Student: The target is a plasmid stabilization protein from Bacteria candidate phyla.

Target sequence: MKVVFHKNFKKQYKKLRKKQQDKFNEQLTVFLENPFSLLLGSHPLQGRYDGCRSINVGGDLRAIYEMAEKDVAYFIAIDTHSKLYSS

Starting minibinder: QELTPEQREKLRAVLRLAVQKLMELMMAIDGDNFGSPSMKEKPAEVAAIMREALGDDGSVSLTYDDPDDPDEPPTLTQSFTLFGQRTERLIRR

The predicted pose of the binder on its target:
């Protein structure tokens, strides 16, 4: 499994509080073991993020990624549920 | 077959360290600090630490991709081969 971080994800990650960053890092650990682990609450998205999936990061925080053909995950956004879907 | 609780704990600890270092490297190589000699050596140092901790339980590789395109930032990706013995047995079954 390879993980690539989009420029937007990096920018949003930097704005997170340390506890939120630590929680994403923990969820990424689970993701690397199994991207469909029930601990992630993974589900496909529609509309603006059609073709992407969401994983839970804790509280209302979500990380959005897209799978490439091989074992490559592109993380494109991380923010609260309300902010991700408000536009 | 299945990992023992001790093996799972060790693996989880190694993965947690690997993720922590990957995210630190992602943050460090962003922006103007990219391309410094210390930043080019960091992925190899981290991979060596992780490989020592994994021992025979798996392997780790860090791939640094610099597309030589001013519009595409460099990326650092981390690849793990985990549960090698379990993966081989699963394929054979």
């Amino acid at each position: 499994m390879k993980v690539v971080f989009h420029k937007n994800f990096k920018k949003q990650y930097k704005k997170l509080r340390k506890k939120q960053q630590d929680k994403f890092n923990e969820q990424l650990t689970v993701f690397l073991e199994n991207p469909f682990s029930l601990l992630l609450g993974s589900h496909p998205l529609q509309g603006r993020y059609d073709g992407c999936r969401s994983i839970n990061v804790g509280g209302d925080l979500r990380a959005i990624y897209e799978m490439a053909e091989k074992d490559v995950a592109y993380f494109i956004a991380i923010d609260t549920h309300s902010k991700l879907y408000s536009s | 077959q299945e990992l023992t609780p001790e093996q799972r704990e060790k693996l989880r600890a190694v993965l947690r360290l690997a993720v922590q270092k990957l995210m630190e490297l992602m943050m460090a190589i962003d922006g103007d600090n990219f391309g410094s000699p210390s930043m080019k050596e960091k992925p190899a140092e981290v991979a060596a630490i992780m490989r020592e901790a994994l021992g025979d339980d798996g392997s780790v590789s860090l791939t640094y991709d610099d597309p030589d395109d001013p519009d595409e930032p460099p990326t650092l990706t981390q690849s793990f081969t985990l549960f090698g013995q379990r993966t081989e047995r699963l394929i054979r079954r």

Every structure and outcome here comes from prediction rather than measurement.

The first design makes the binder edit R93N. R93 sits in the terminal loop, with no stable contact with the target. What happens?

Tutor: It comes out ahead in the prediction and becomes the parent sequence. N93 only grazes target K7 and K10, but the binder shifts its pose and its R92 now rests against target V4. The gain may come from that shift, or from removing a positive charge near two lysines.

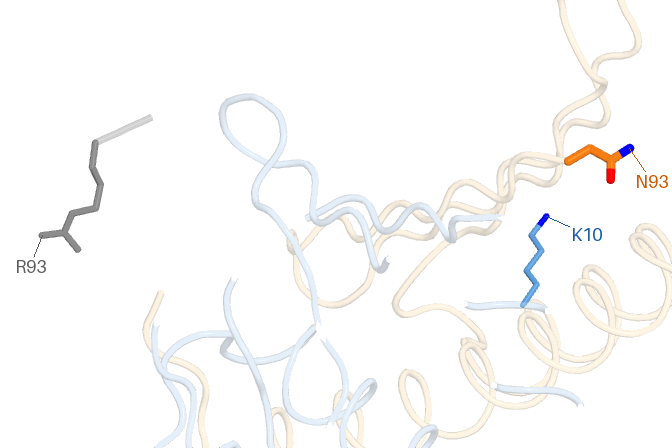
Binder edit R93N near target K10, with the old binder laid onto the new pose, the old side chain gray, the new one orange and target residues blue. In every panel, a dashed line is a polar contact in that particular model; the discussion ignores those that don't recur across predictions.

Student: What about R92E, changing the third-strand arginine that lies against target V4?

Tutor: Predicted affinity is about the same, so the parent sequence stays. E92 makes only glancing contact with target F5 and K10, and binder R89 loses its contact with target L32. An acid could suit a nearby lysine, but here it seems too loosely placed to help.

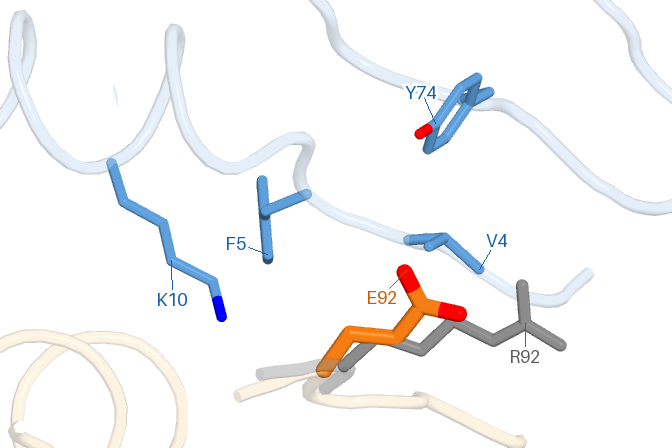
Binder edit R92E with target V4, F5, K10 and Y74.

Student: On the same strand, L90 touches target V4 and forms a backbone hydrogen bond with target V3. How does L90F fare?

Tutor: It comes out level in the prediction and is not kept. F90 lies against target K2 and V4 but lacks the backbone bond, so added side-chain contact may be offset by poorer strand pairing.

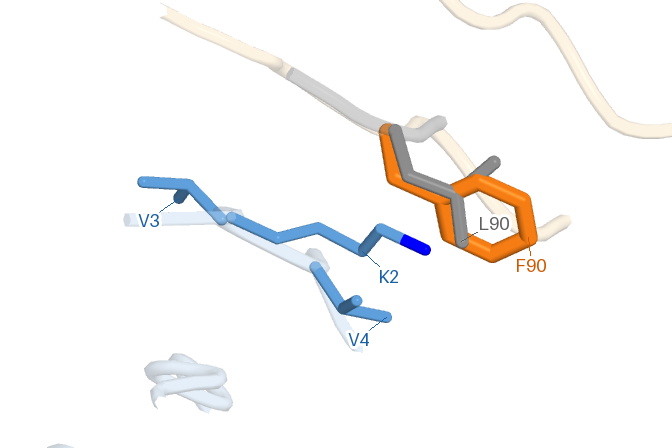
Binder edit L90F with target K2, V3 and V4.

Student: P43M+L90V changes that leucine again, along with a second-helix proline that has no lasting target contact. What is the result?

Tutor: The pair is expected to enhance affinity, and both edits enter the parent sequence. V90 contacts target K2 and V4, and its backbone bonds to both V3 and F5 of the target. Binder I29 gains a backbone hydrogen bond to target K14, while binder V19 leaves target T29. M43 makes no consistent contact, so better strand pairing is a plausible explanation, although neither edit is tested alone.

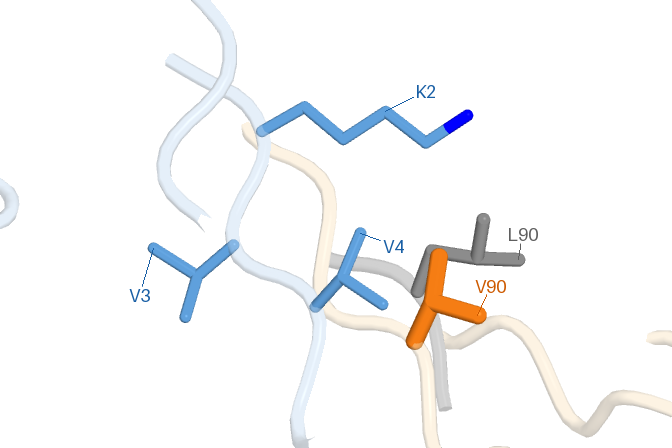
Binder edit L90V with target K2, V3 and V4.

Student: In the binder's first helix, M26 nestles against target F5, K10 and Y13. What does M26R do?

Tutor: It is expected to reduce affinity, so methionine stays. R26 still touches target K10, bringing like charges together, and no longer contacts the two aromatic rings. Binder L15 also loses target L32 and E33, and the bond from binder I29 disappears. Despite some new contacts elsewhere, charge repulsion and lost hydrophobic packing probably dominate.

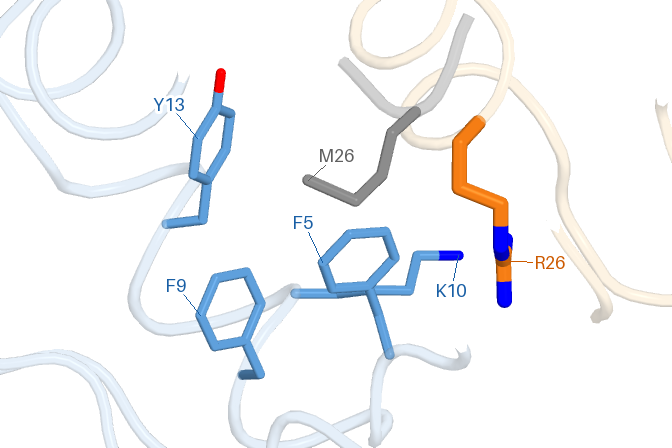
Binder edit M26R with target F5, F9, K10 and Y13.

Student: Its neighbor M27 touches target Y13, K14 and Q21. And M27Y?

Tutor: The prediction hardly moves, and the parent sequence is unchanged. Y27 concentrates on target K14, touching it and making a backbone hydrogen bond to it. That may compensate for the other contacts it gives up.

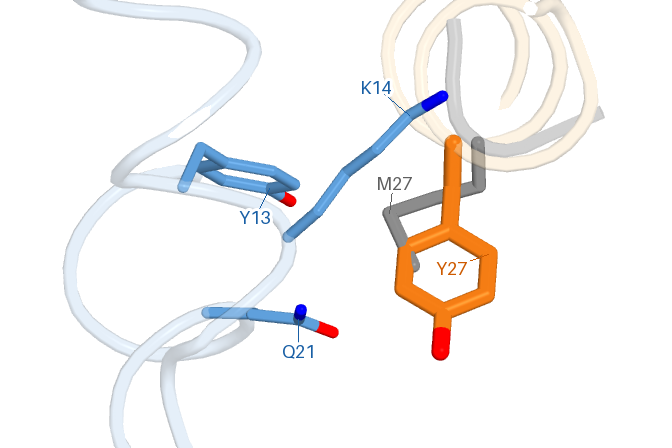
Binder edit M27Y with target Y13, K14 and Q21.

Student: Consider M26R+V90I. M26 contacts target F5, K10 and Y13, while V90 touches target K2 and V4 and pairs with target V3 and F5.

Tutor: This design comes out far behind in the prediction and is dropped. R26 again sits by the like charge of target K10, and I90 retains only the contact with target K2. Since M26R alone costs less, V90I appears to add damage in this combination, probably through the lost backbone bonds.

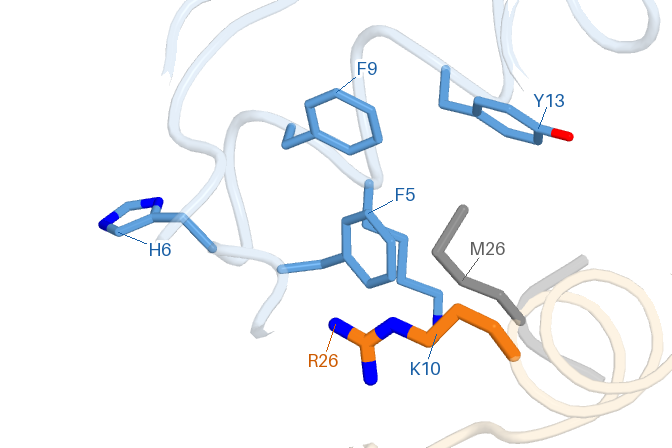
Binder edit M26R with target F5, H6, F9, K10 and Y13.

Student: E88, in the binder's third strand, touches target K2 and forms backbone bonds with target M1 and V3. What follows from E88Y?

Tutor: Expected affinity is essentially unchanged, and E88 stays. Y88 merely brushes target L32, while binder V19 regains target T29. The contacts don't explain why losing those backbone bonds costs so little.

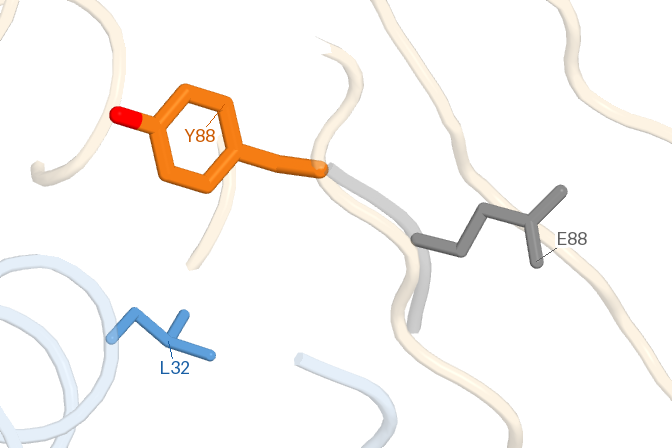
Binder edit E88Y near target L32, with the old binder laid onto the new pose.

Student: M26K+M27W replaces both methionines, which between them cover target F5, K10, Y13, K14 and Q21. How does it compare?

Tutor: It is expected to reduce affinity greatly and is set aside. The binder cannot be placed reliably, so there are no new contacts to describe. Lysine might repeat arginine's charge problem at position 26, but its effect cannot be separated from that of the bulky tryptophan.

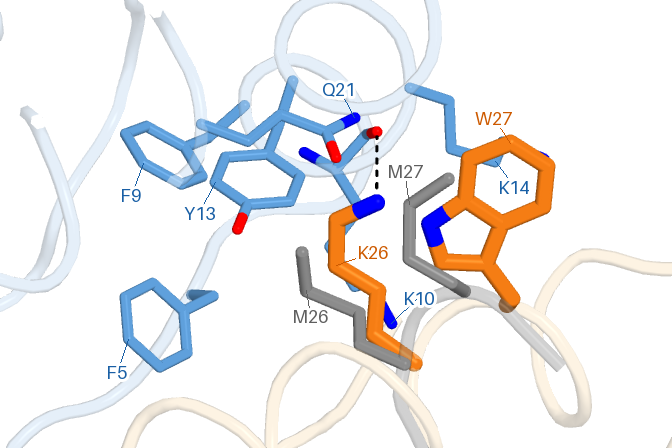
Binder edits M26K+M27W with target F5, F9, K10, Y13, K14 and Q21.

Student: Earlier in that helix, R12 forms a salt bridge with target E33. What about R12H?

Tutor: The two designs are roughly tied in the prediction, so R12 remains. H12 lies against target E33 and hydrogen-bonds to it, which apparently can stand in for the salt bridge.

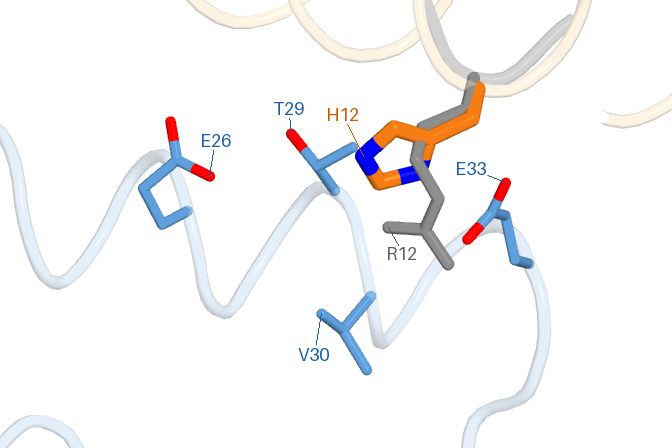
Binder edit R12H with target E26, T29, V30 and E33.

Student: R92E comes up again. In the present parent sequence, R92 touches target V4, hydrogen-bonds to target Y74 and makes a backbone bond to target K10. What happens here?

Tutor: This time the edit is expected to enhance affinity, and it is carried forward. E92 keeps those interactions, rests against target Y74 and adds a backbone bond with target F5, although binder V90 loses its contact with target K2. The same edit is neutral before P43M+L90V, so that pair may position the strand where glutamate can extend the pairing. An edit's value can depend on the sequence around it.

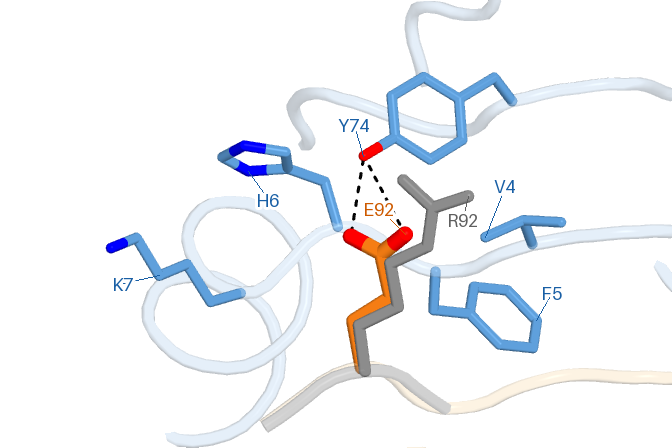
Binder edit R92E with target V4, F5, H6, K7 and Y74.

Student: Binder M26 now contacts target K10 and Y13, with a backbone bond to target K14. How does M26F do?

Tutor: It comes out behind in the prediction and is not adopted. F26 keeps all of that and also reaches target F5 and F9, so the contacts alone don't explain the loss. Perhaps a rigid ring fits this site less comfortably than flexible methionine.

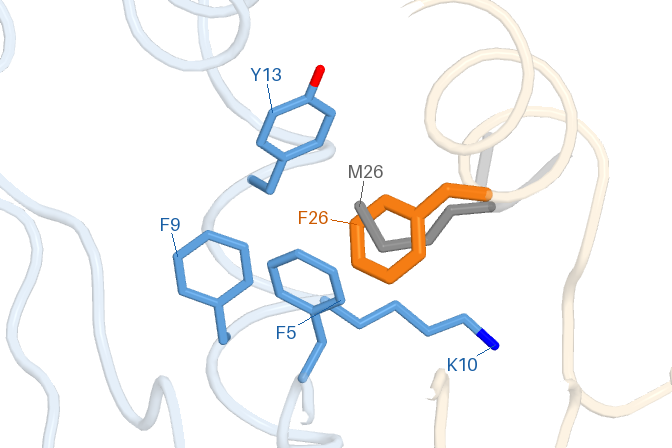
Binder edit M26F with target F5, F9, K10 and Y13.

Student: And R12K, at the binder's salt bridge with target E33?

Tutor: Affinity is expected to fall, so arginine is retained. K12 touches target E33 without forming the bridge. Elsewhere, binder M26 trades its bond to target K14 for contact with target F5, and binder N93 bonds to target K10. Arginine and histidine both make a polar bond to target E33, which suggests that this bond matters more than positive charge alone.

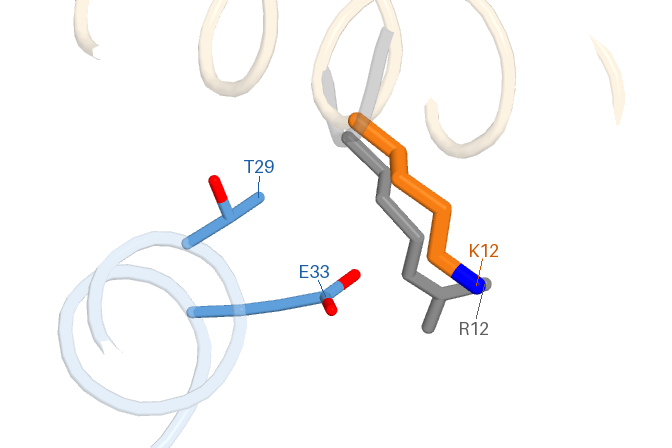
Binder edit R12K with target T29 and E33.

Student: R89, in the binder's third strand, only skims target V3 and L32. What does R89L give?

Tutor: It comes out far ahead in the prediction and becomes the parent sequence. L89 settles against both residues. Binder M26 also gains target F5 and F9 while losing its bond to target K14, and binder N93 bonds to target K10. Leucine probably suits this nonpolar patch because it can cover it without burying a charge.

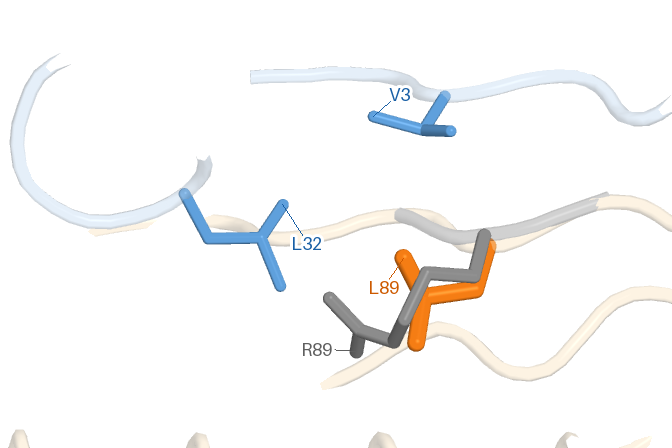
Binder edit R89L with target V3 and L32.

Student: R16L+L89Y changes that leucine on target V3 and L32, plus a first-helix arginine that just reaches target T29. Where does it land?

Tutor: Far behind in the prediction, so neither edit is kept. L16 contacts target N25 and E26, while Y89 contacts target L28 and L32 but loses target V3. Some contacts appear elsewhere, but binder L15, L22 and M23 lose target E33, F5 and F24, respectively. The larger tyrosine may displace the helix, though either edit could be responsible.

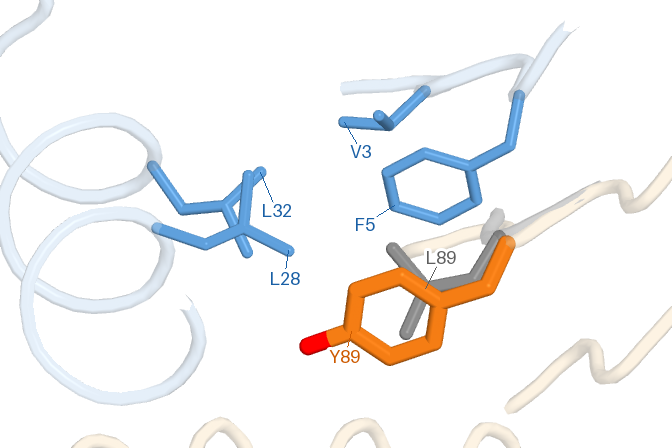
Binder edit L89Y with target V3, F5, L28 and L32.

Student: V19, in the binder's first helix, sits against target N25 and L28. What about V19W?

Tutor: A large reduction in affinity is expected, and valine stays. W19 spreads across target F5, Y13, F24, N25 and L28 and hydrogen-bonds to that asparagine. However, binder L22 and M23 both lose target F5, and binder L15 loses target E33. The big ring seems to win its contacts by crowding out its neighbors.

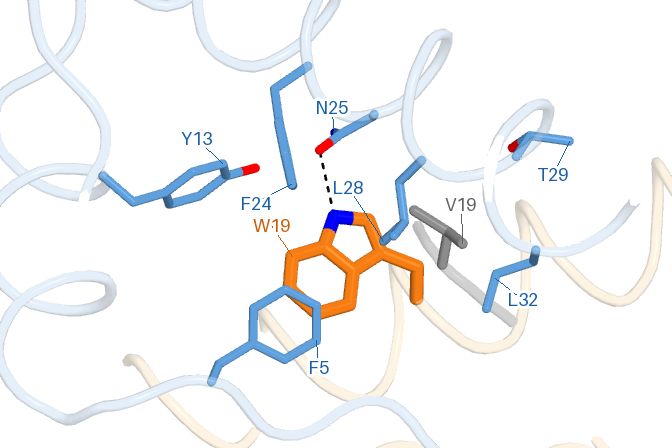
Binder edit V19W with target F5, Y13, F24, N25, L28, T29 and L32.

Student: S79, in the binder's second strand, has no regular contact with the target. How does S79A compare?

Tutor: It makes no appreciable difference to the prediction and is not taken up. A79 has no regular contact either, consistent with a position outside the interface.

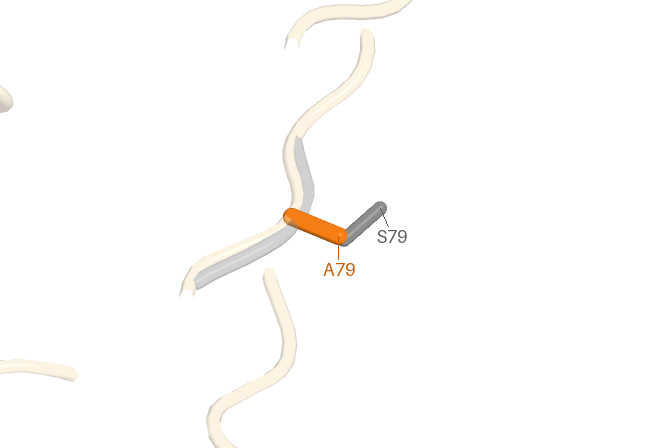
Binder edit S79A, with no target residue close enough to be drawn.

Student: The binder's terminal N93 hydrogen-bonds to target K10. What does N93H do?

Tutor: Predicted affinity holds steady, and the parent sequence keeps asparagine. H93 bonds to the same lysine, so either polar residue seems able to fill the role.

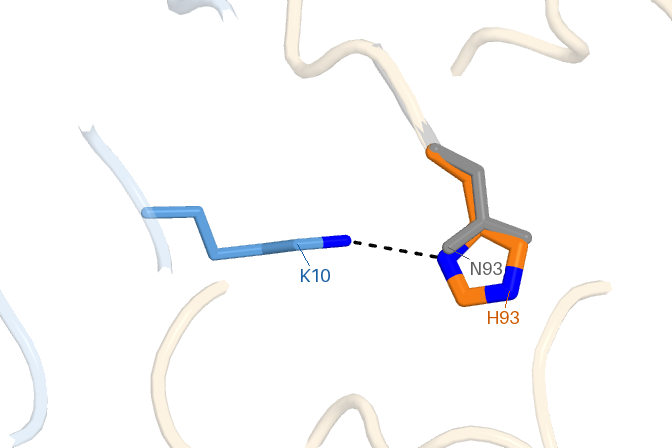
Binder edit N93H with target K10.

Student: And M27Q, replacing the first-helix methionine that lies against target Y13, K14 and Q21?

Tutor: It comes out about even in the prediction, leaving M27 in place. Q27 touches target K14 and hydrogen-bonds to target Q21, perhaps balancing the lost contact with target Y13. Together with M27Y, this suggests a tolerant position.

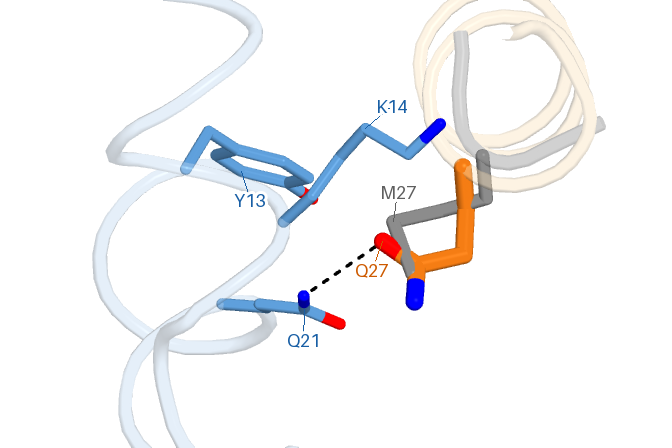
Binder edit M27Q with target Y13, K14 and Q21.

Student: Which design is best overall?

Tutor: The one carrying P43M+R89L+L90V+R92E+N93. More exactly, its edit at the last position is R93N. It comes out far ahead of the start in the prediction, and its interface is modelled with confidence.

Final sequence: QELTPEQREKLRAVLRLAVQKLMELMMAIDGDNFGSPSMKEKMAEVAAIMREALGDDGSVSLTYDDPDDPDEPPTLTQSFTLFGQRTELVIEN

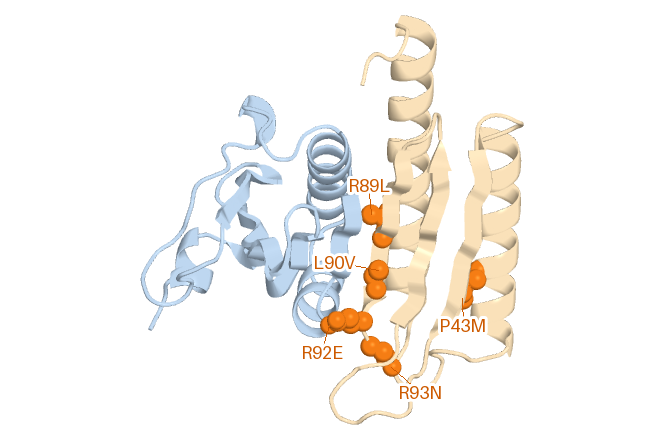
The whole final complex, with the target pale blue, the binder pale orange and side chains that differ from the start as orange spheres.

Student: What does this target want from a binder?

Tutor: The predictions favor a helix and a strand working together. On the binder's helix, L15, V19, L22, M23 and M26 form a hydrophobic face over target F5, F9, Y13, F24, L28 and L32. Position 19 favors compact valine over tryptophan, and position 26 favors flexible, uncharged methionine. Position 12 needs a side chain that bonds to target E33, as arginine or histidine does, while position 27 accepts more variety.

On the binder's strand, they favor backbone pairing with target M1, V3 and F5, and especially leucine at 89 against target V3 and L32. Valine at 90 accompanies good pairing, and in that setting glutamate at 92 helps beside target V4 and Y74. Asparagine or histidine at 93 provides a partner for target K10.

The predictions argue against positive charge or phenylalanine at 26, lysine at 12, arginine at 89, and bulk that gains contacts for one residue at the expense of the helix around it.